User: How can a nanobody grip a surface where charged side chains, which favor water, sit among leucines, which avoid it? The target is the molybdopterin synthase sulfur carrier subunit from the TACK group.

Target sequence: MKILVEVYGVLREIMGWKKMTYKVEDGLTVASLLDLILEEYPKARDVILEGGAVKDYVKVLIDGRDFRFIEGLKTKLRDGSVVSIFPPAGGG

Starting nanobody: QLQLVESGGGLVQAGGSMRLSCAASGSIGGRAMGWHRQAPGKQRELVAAIRFLTTYYDDSVKGRFTISRDNTKNTVYLQMNSLKVEDTAVYYCARLSVRDLRALYWGQGTQVTVSS

A model of the two together, with the target as the first chain:
């Protein structure tokens, strides 16, 4: 299935793009998608993660909804899902 | 390749607990890590793995074993609770592929013996 990943703020500088289509397995979770991204972009790890968890002030939206209000990291993605990742405000 | 050195093994009674440690010679923060075990006469099998946000456990150890890591100490842990005689094996720390958890290499191992 295809997932559109959108990144904002400092993540655009780290990754070098604003949007990227990922081709992934059907039923991939948010956690597993982030594992793949964080392997590819080492500088994003400290922006997104703290102690093996997504930082409280980092937002991950799935089709405009905060993943924490769905099933969190266990949220399953579907074909055509849009995943938006926002680092802390202020470019930081 | 990182050098991986396991410790914390030994003899323990069934129902007991044990914590294994794996000291790495360098950074583990960008890597998937895990534990394999090999019982006498059996092939090495993956027991637990940890990525950045996901963990994996073999069905035989779910709810009893917990993998964790401390990236500042370059150390991976395996907490083993409610141990059974069937958990007797040499336990190997391993570096794993992030995508499919295949073992890339492992250490020399530490013996865990669970007595009834």
């Amino acid at each position: 299935m295809k997932i559109l990943v959108e990144v904002y703020g400092v993540l655009r500088e780290i990754m070098g793009w604003k949007k990227m289509t990922y081709k992934v397995e059907d039923g991939l979770t948010v956690a597993s998608l982030l594992d793949l991204i964080l392997e590819e972009y080492p500088k994003a790890r400290d922006v997104i993660l703290e102690g093996g968890a997504v930082k409280d002030y980092v937002k991950v939206l799935i089709d405009g909804r905060d993943f924490r209000f769905i099933e969190g990291l266990k949220t399953k993605l579907r074909d055509g899902s849009v995943v938006s990742i926002f680092p802390p405000a202020g470019g930081g | 390749q990182l050098q991986l050195v396991e410790s914390g093994g030994g003899l323990v009674q069934a129902g007991g607990s044990m914590r294994l440690s794996c000291a790495a010679s360098g950074s583990i923060g960008g890597r998937a890590m895990g534990w394999h075990r090999q019982a006498p006469g059996k092939q090495r099998e993956l027991v637990a793995a940890i990525r950045f946000l996901t963990t994996y456990y073999d069905d035989s150890v779910k709810g009893r074993f917990t993998i964790s890591r401390d990236n500042t100490k370059n150390t991976v842990y395996l907490q083993m609770n409610s141990l059974k005689v069937e958990d007797t094996a040499v336990y190997y720390c391993a570096r794993l592929s992030v995508r499919d958890l295949r073992a890339l290499y492992w250490g020399q191992g530490t013996q865990v013996t669970v007595s009834s």

Advisor: In general, a binder has to cover the nonpolar patches while giving partners to any polar groups it buries. The structures and binding effects here are all computed and would need experiments to confirm them. Numbering runs sequentially along each chain, without an antibody scheme.

User: What does changing valine 98 to arginine in the binder's CDR3 loop do?

Advisor: It is predicted to weaken binding. Val98 rests against target Glu39, so a positive charge might seem suitable, but the design has no reliable pose. Arginine may be too long for this spot. The starting design remains the current lead.

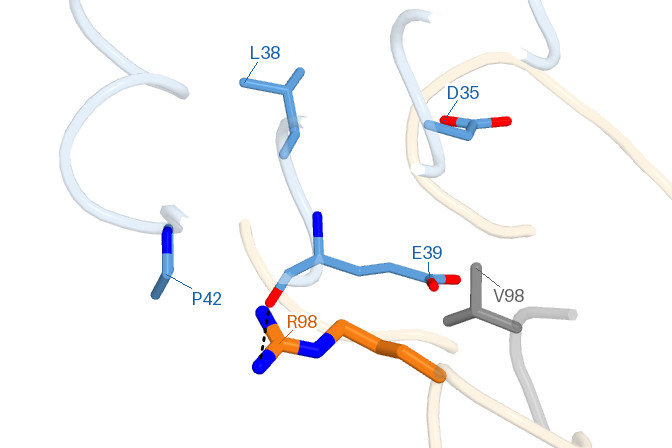
Valine 98 to arginine, with the old side chain gray, the new one orange, and target Asp35, Leu38, Glu39 and Pro42 blue. Here and below, any dashes link polar atoms that lie close in one sampled model; the description keeps to bonds found in a majority of the models.

User: What about leucine 96 to valine with serine 97 to arginine, also in CDR3?

Advisor: The pair is predicted to strengthen binding greatly. Neither old residue has a steady target contact, and both new ones only graze Glu39. However, binder Val98 gains a backbone hydrogen bond to that glutamate, suggesting a better-seated loop. Either substitution could be responsible, and both enter the current lead.

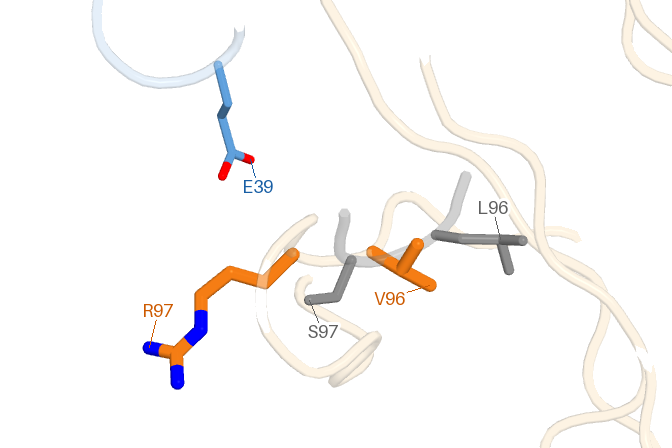
Leucine 96 to valine and serine 97 to arginine, with target Glu39.

User: And leucine 53 to glutamine in CDR2, with arginine 99 to lysine in CDR3?

Advisor: This is a poorer predicted binder, so it is set aside. Leu53 sits in a nonpolar patch of target Ala31, Leu34, Leu49 and Leu73, while Arg99 lies against target Leu36. The design adopts a different pose, with Gln53 brushing target Lys23 and Lys99 against target Met20. Polar glutamine may suit the patch badly, though its effect is not isolated.

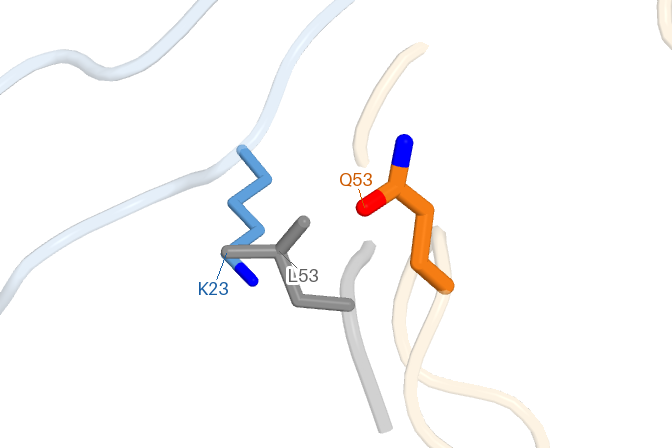
Leucine 53 to glutamine near target Lys23, with the old binder laid onto the new pose.

User: How does glycine 30 to aspartate in CDR1 fare?

Advisor: It is predicted to diminish binding. Both residues make a backbone hydrogen bond to target Arg45, so the contacts do not explain the loss. The current lead is unchanged.

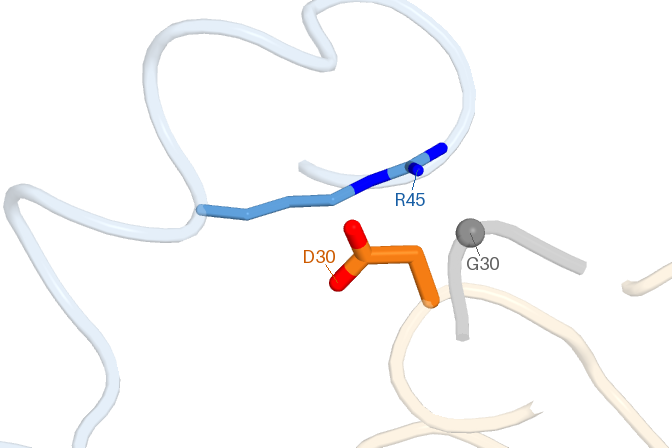
Glycine 30 to aspartate, with target Arg45.

User: What happens with arginine 51 to alanine in CDR2?

Advisor: That is predicted to boost binding, and the design becomes the current lead. Both residues lie against target Asp35, and arginine forms no salt bridge there. Alanine perhaps keeps the useful contact without the cost of confining a long, flexible side chain.

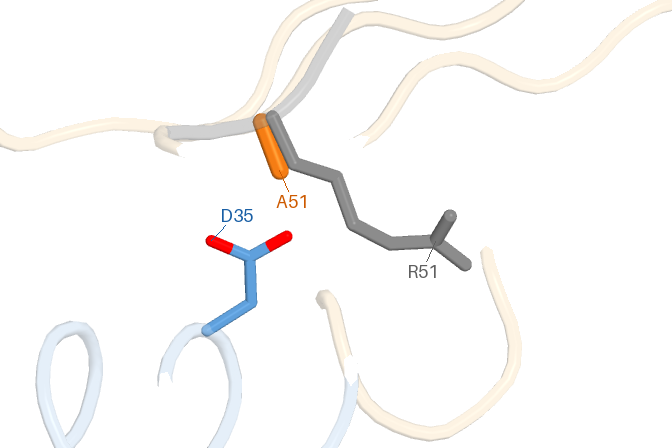
Arginine 51 to alanine, with target Asp35.

User: Consider leucine 53 to histidine with threonine 54 to lysine.

Advisor: Binding is predicted to weaken sharply, and neither is kept. In the current lead, both CDR2 residues make backbone hydrogen bonds to target Asp35. Thr54 adds another hydrogen bond to it and touches target Ala31 and Ser32. No dependable pose emerges for the design, possibly because larger polar residues disrupt this close fit.

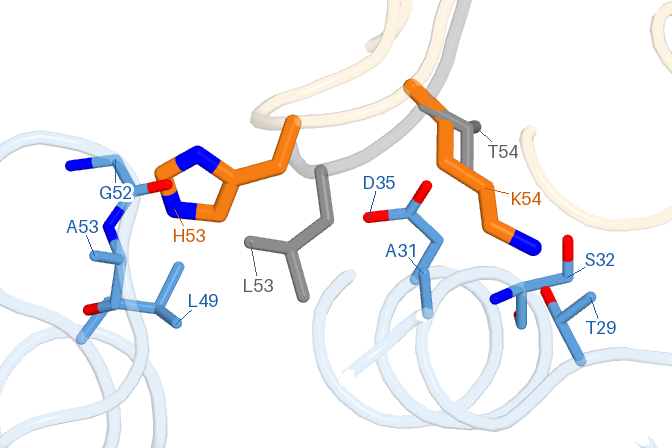
Leucine 53 to histidine and threonine 54 to lysine, laid onto the earlier pose, with target residues including Ala31, Ser32, Asp35 and Leu49.

User: And threonine 54 to tyrosine with arginine 99 to isoleucine?

Advisor: The design is a far poorer predicted binder and is dropped. It cannot be placed on the target with confidence. Tyrosine probably cannot reproduce threonine's short reach to target Asp35, and isoleucine's side chain cannot supply the hydrogen bond Arg99 now makes to the backbone of target Lys23. Either loss could matter.

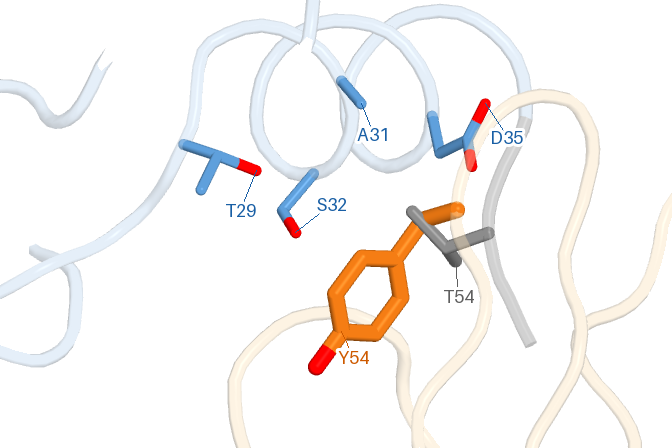
Threonine 54 to tyrosine, with target Thr29, Ala31, Ser32 and Asp35.

User: What does phenylalanine 52 to arginine do in CDR2?

Advisor: It is predicted to diminish binding severely, so Phe52 stays. Its ring lies across target Asp35, Leu38, Glu39 and Arg45. Arginine keeps the backbone hydrogen bond to Asp35 but loses the packing against both acids and brings a positive charge close to Arg45. Binder Thr54 also loses its packing against Asp35. Repulsion and a looser fit are likely causes.

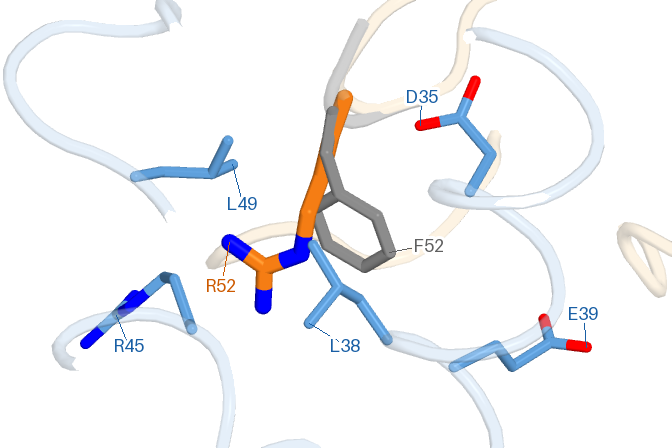
Phenylalanine 52 to arginine, with target Asp35, Leu38, Glu39, Arg45 and Leu49.

User: What about glycine 30 to aspartate together with arginine 31 to tyrosine?

Advisor: This is a better predicted binder and becomes the current lead. Gly30 only grazes target Arg45 at this stage, whereas Asp30 forms a salt bridge with it. Binder position 31 has no steady contact before or after. Since aspartate alone fares worse in the earlier design, context seems to matter: removing the binder's Arg31, or its Arg51 beforehand, may free Asp30 to pair with the target.

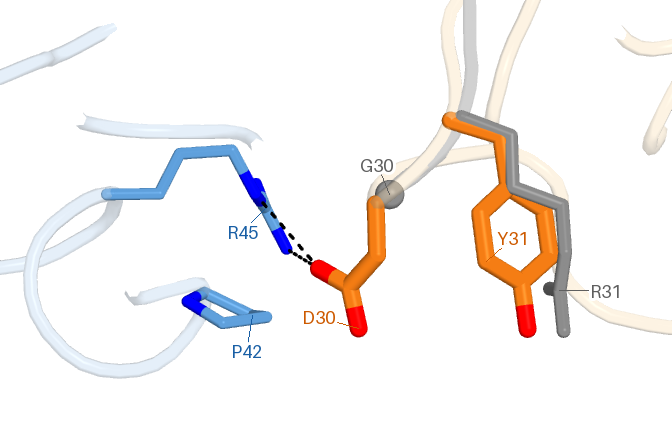
Glycine 30 to aspartate and arginine 31 to tyrosine, with target Pro42 and Arg45.

User: How do alanine 51 to asparagine and arginine 99 to isoleucine compare?

Advisor: Together they are predicted to weaken binding greatly, and the current lead stands. Asn51 still touches target Asp35, and Ile99 still touches target Leu36, but the hydrogen bond to the target's Lys23 backbone disappears. That loss, or added bulk at 51, may outweigh a new backbone hydrogen bond between binder Asp30 and target Arg45.

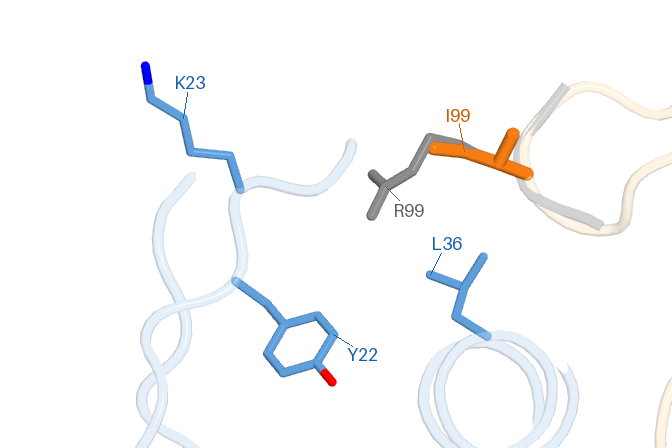
Arginine 99 to isoleucine, with target Tyr22, Lys23 and Leu36.

User: And leucine 53 to phenylalanine with threonine 54 to lysine?

Advisor: That is a much poorer predicted binder and is not carried forward. Phe53 keeps leucine's contacts and adds packing against target Asp35, Leu38, Gly52, Ala53 and Val54. Binder Lys54 retains the backbone hydrogen bond to target Asp35 but trades threonine's other bond there for one to target Ser32. The trade may be costly, or the ring may crowd the patch.

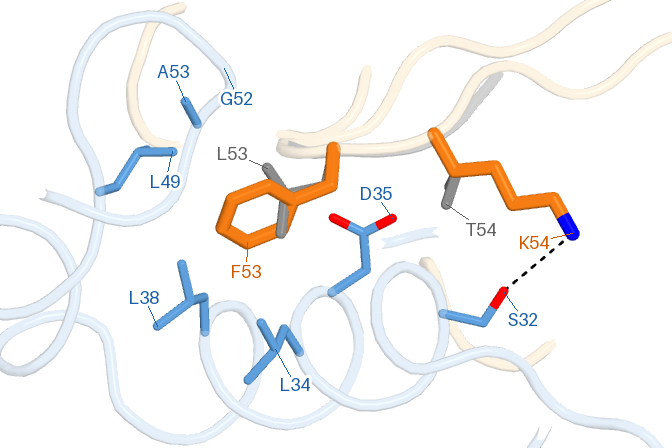
Leucine 53 to phenylalanine and threonine 54 to lysine, with target residues including Ser32, Leu34, Asp35 and Leu49.

User: What if leucine 53 to phenylalanine comes with alanine 51 to valine?

Advisor: Binding is predicted to diminish, so neither is adopted. Val51 touches target Asp35 as alanine does, and Phe53 again reaches more of the target than leucine. Broader contact need not mean a better fit, and either larger residue may strain CDR2.

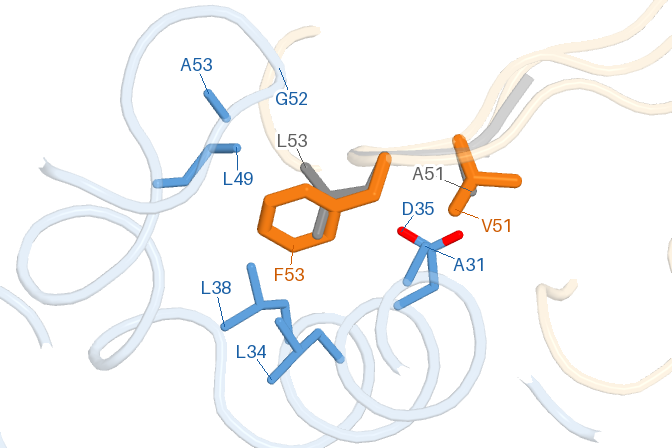
Leucine 53 to phenylalanine and alanine 51 to valine, with target residues including Ala31, Leu34, Asp35 and Leu49.

User: How about aspartate 30 to phenylalanine with valine 98 to tyrosine?

Advisor: These are predicted to weaken binding substantially, leaving the current lead in place. Phe30 rests against target Arg45 but cannot form the salt bridge. Tyr98 gains a hydrogen bond to target Ser32 while losing valine's packing against target Glu39. Binder Phe52 and Thr54 each lose some packing, and Arg99 exchanges its bond to target Lys23 for a backbone bond to Glu39. The lost charge pair and these shifts may both contribute.

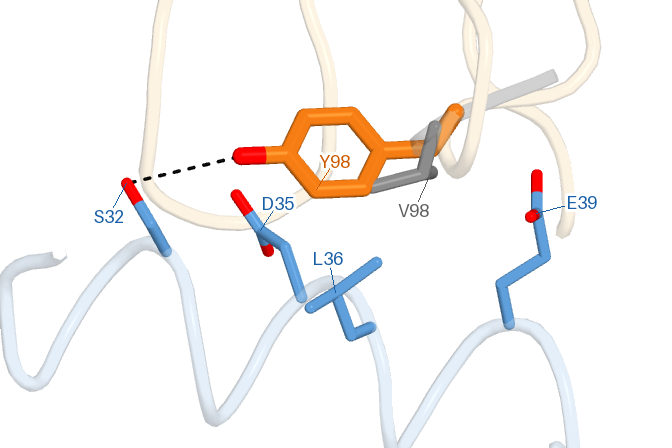
Valine 98 to tyrosine, with target Ser32, Asp35, Leu36 and Glu39.

User: And valine 96 to leucine with valine 98 to isoleucine?

Advisor: The result is a far poorer predicted binder, so both valines stay. Position 96 still skims target Glu39, and Ile98 keeps valine's contacts with target Asp35, Leu36 and Glu39. These unchanged contacts do not account for so large a drop.

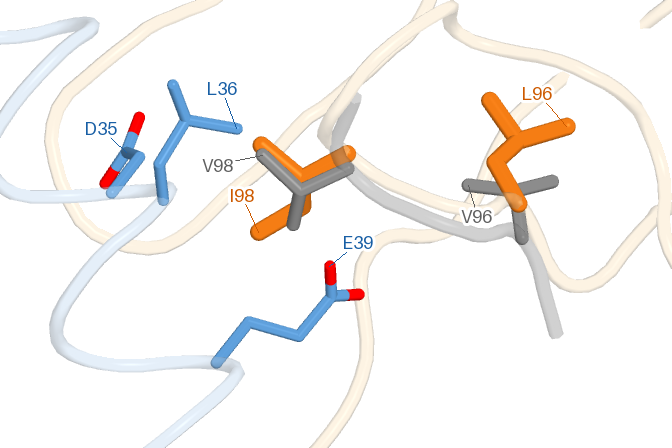
Valine 98 to isoleucine and valine 96 to leucine, with target Asp35, Leu36 and Glu39.

User: What follows from leucine 53 to aspartate with arginine 99 to glycine?

Advisor: They are predicted to diminish binding greatly and are discarded. The design has no trustworthy pose. In the old arrangement, Asp53 would put a negative charge in leucine's nonpolar patch, near target Asp35, while Gly99 would have no side chain to reach target Lys23 or Leu36. Both are plausible penalties.

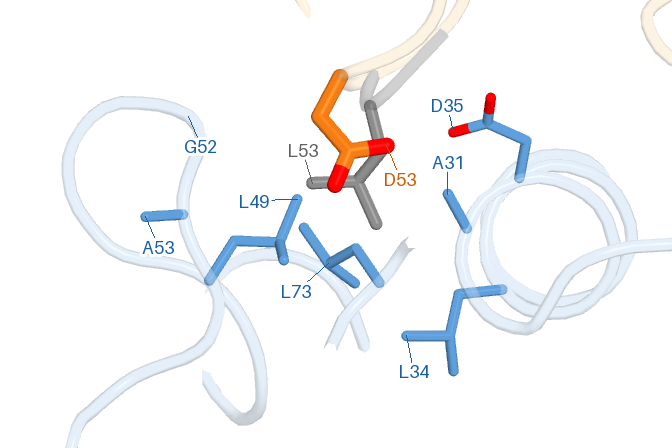
Leucine 53 to aspartate, laid onto the earlier pose, with target residues including Ala31, Leu34, Asp35, Leu49 and Leu73.

User: And phenylalanine 52 to lysine with valine 98 to lysine?

Advisor: This pair is predicted to weaken binding severely, and neither is kept. Both old residues lie against target Asp35 and Glu39, yet the lysines yield no reliable pose. As with arginine at either position, the inference is that a snug nonpolar fit matters more here than opposite charge.

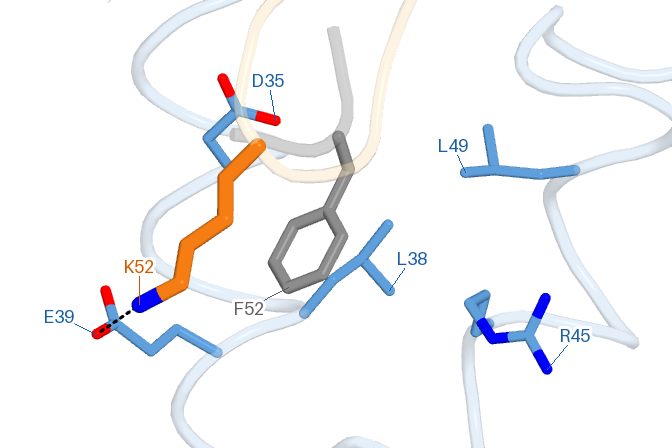
Phenylalanine 52 to lysine, with target Asp35, Leu38, Glu39, Arg45 and Leu49.

User: Which design comes out best overall?

Advisor: The current lead, a far better predicted binder than the start. It carries glycine 30 to aspartate, arginine 31 to tyrosine, arginine 51 to alanine, leucine 96 to valine and serine 97 to arginine, and its interface is modelled with confidence.

Final sequence: QLQLVESGGGLVQAGGSMRLSCAASGSIGDYAMGWHRQAPGKQRELVAAIAFLTTYYDDSVKGRFTISRDNTKNTVYLQMNSLKVEDTAVYYCARVRVRDLRALYWGQGTQVTVSS

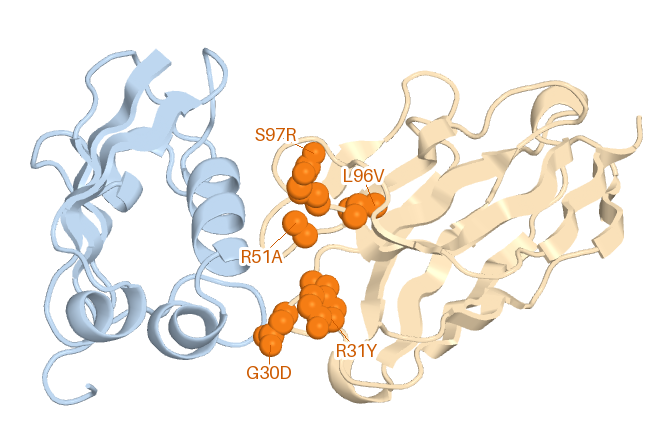
The whole final complex, with the target pale blue, the binder pale orange and side chains that differ from the start as orange spheres.

User: What does this target want from a binder?

Advisor: The predictions favor a CDR2 anchored on target Asp35 by backbone hydrogen bonds from binder positions 52 to 54. They favor phenylalanine at 52 across the target helix, leucine at 53 in the nonpolar patch, a small hydrogen-bonding threonine at 54 and a compact alanine at 51.

In CDR3, they favor Val98 against target Asp35, Leu36 and Glu39, with Arg99 reaching the target's Lys23 backbone. Binder Val96 and Arg97 are favored as a pair despite little direct contact. In CDR1, Gly29 makes a backbone hydrogen bond to target Arg45, and Asp30 forms a salt bridge with it in a binder that also has Tyr31 and Ala51.

The predictions argue against positive charge at 52 or 98. They also disfavor designs with polar, charged or aromatic residues at 53, bulkier residues at 54 or 98, or a replacement for Arg99, although that evidence comes from paired substitutions.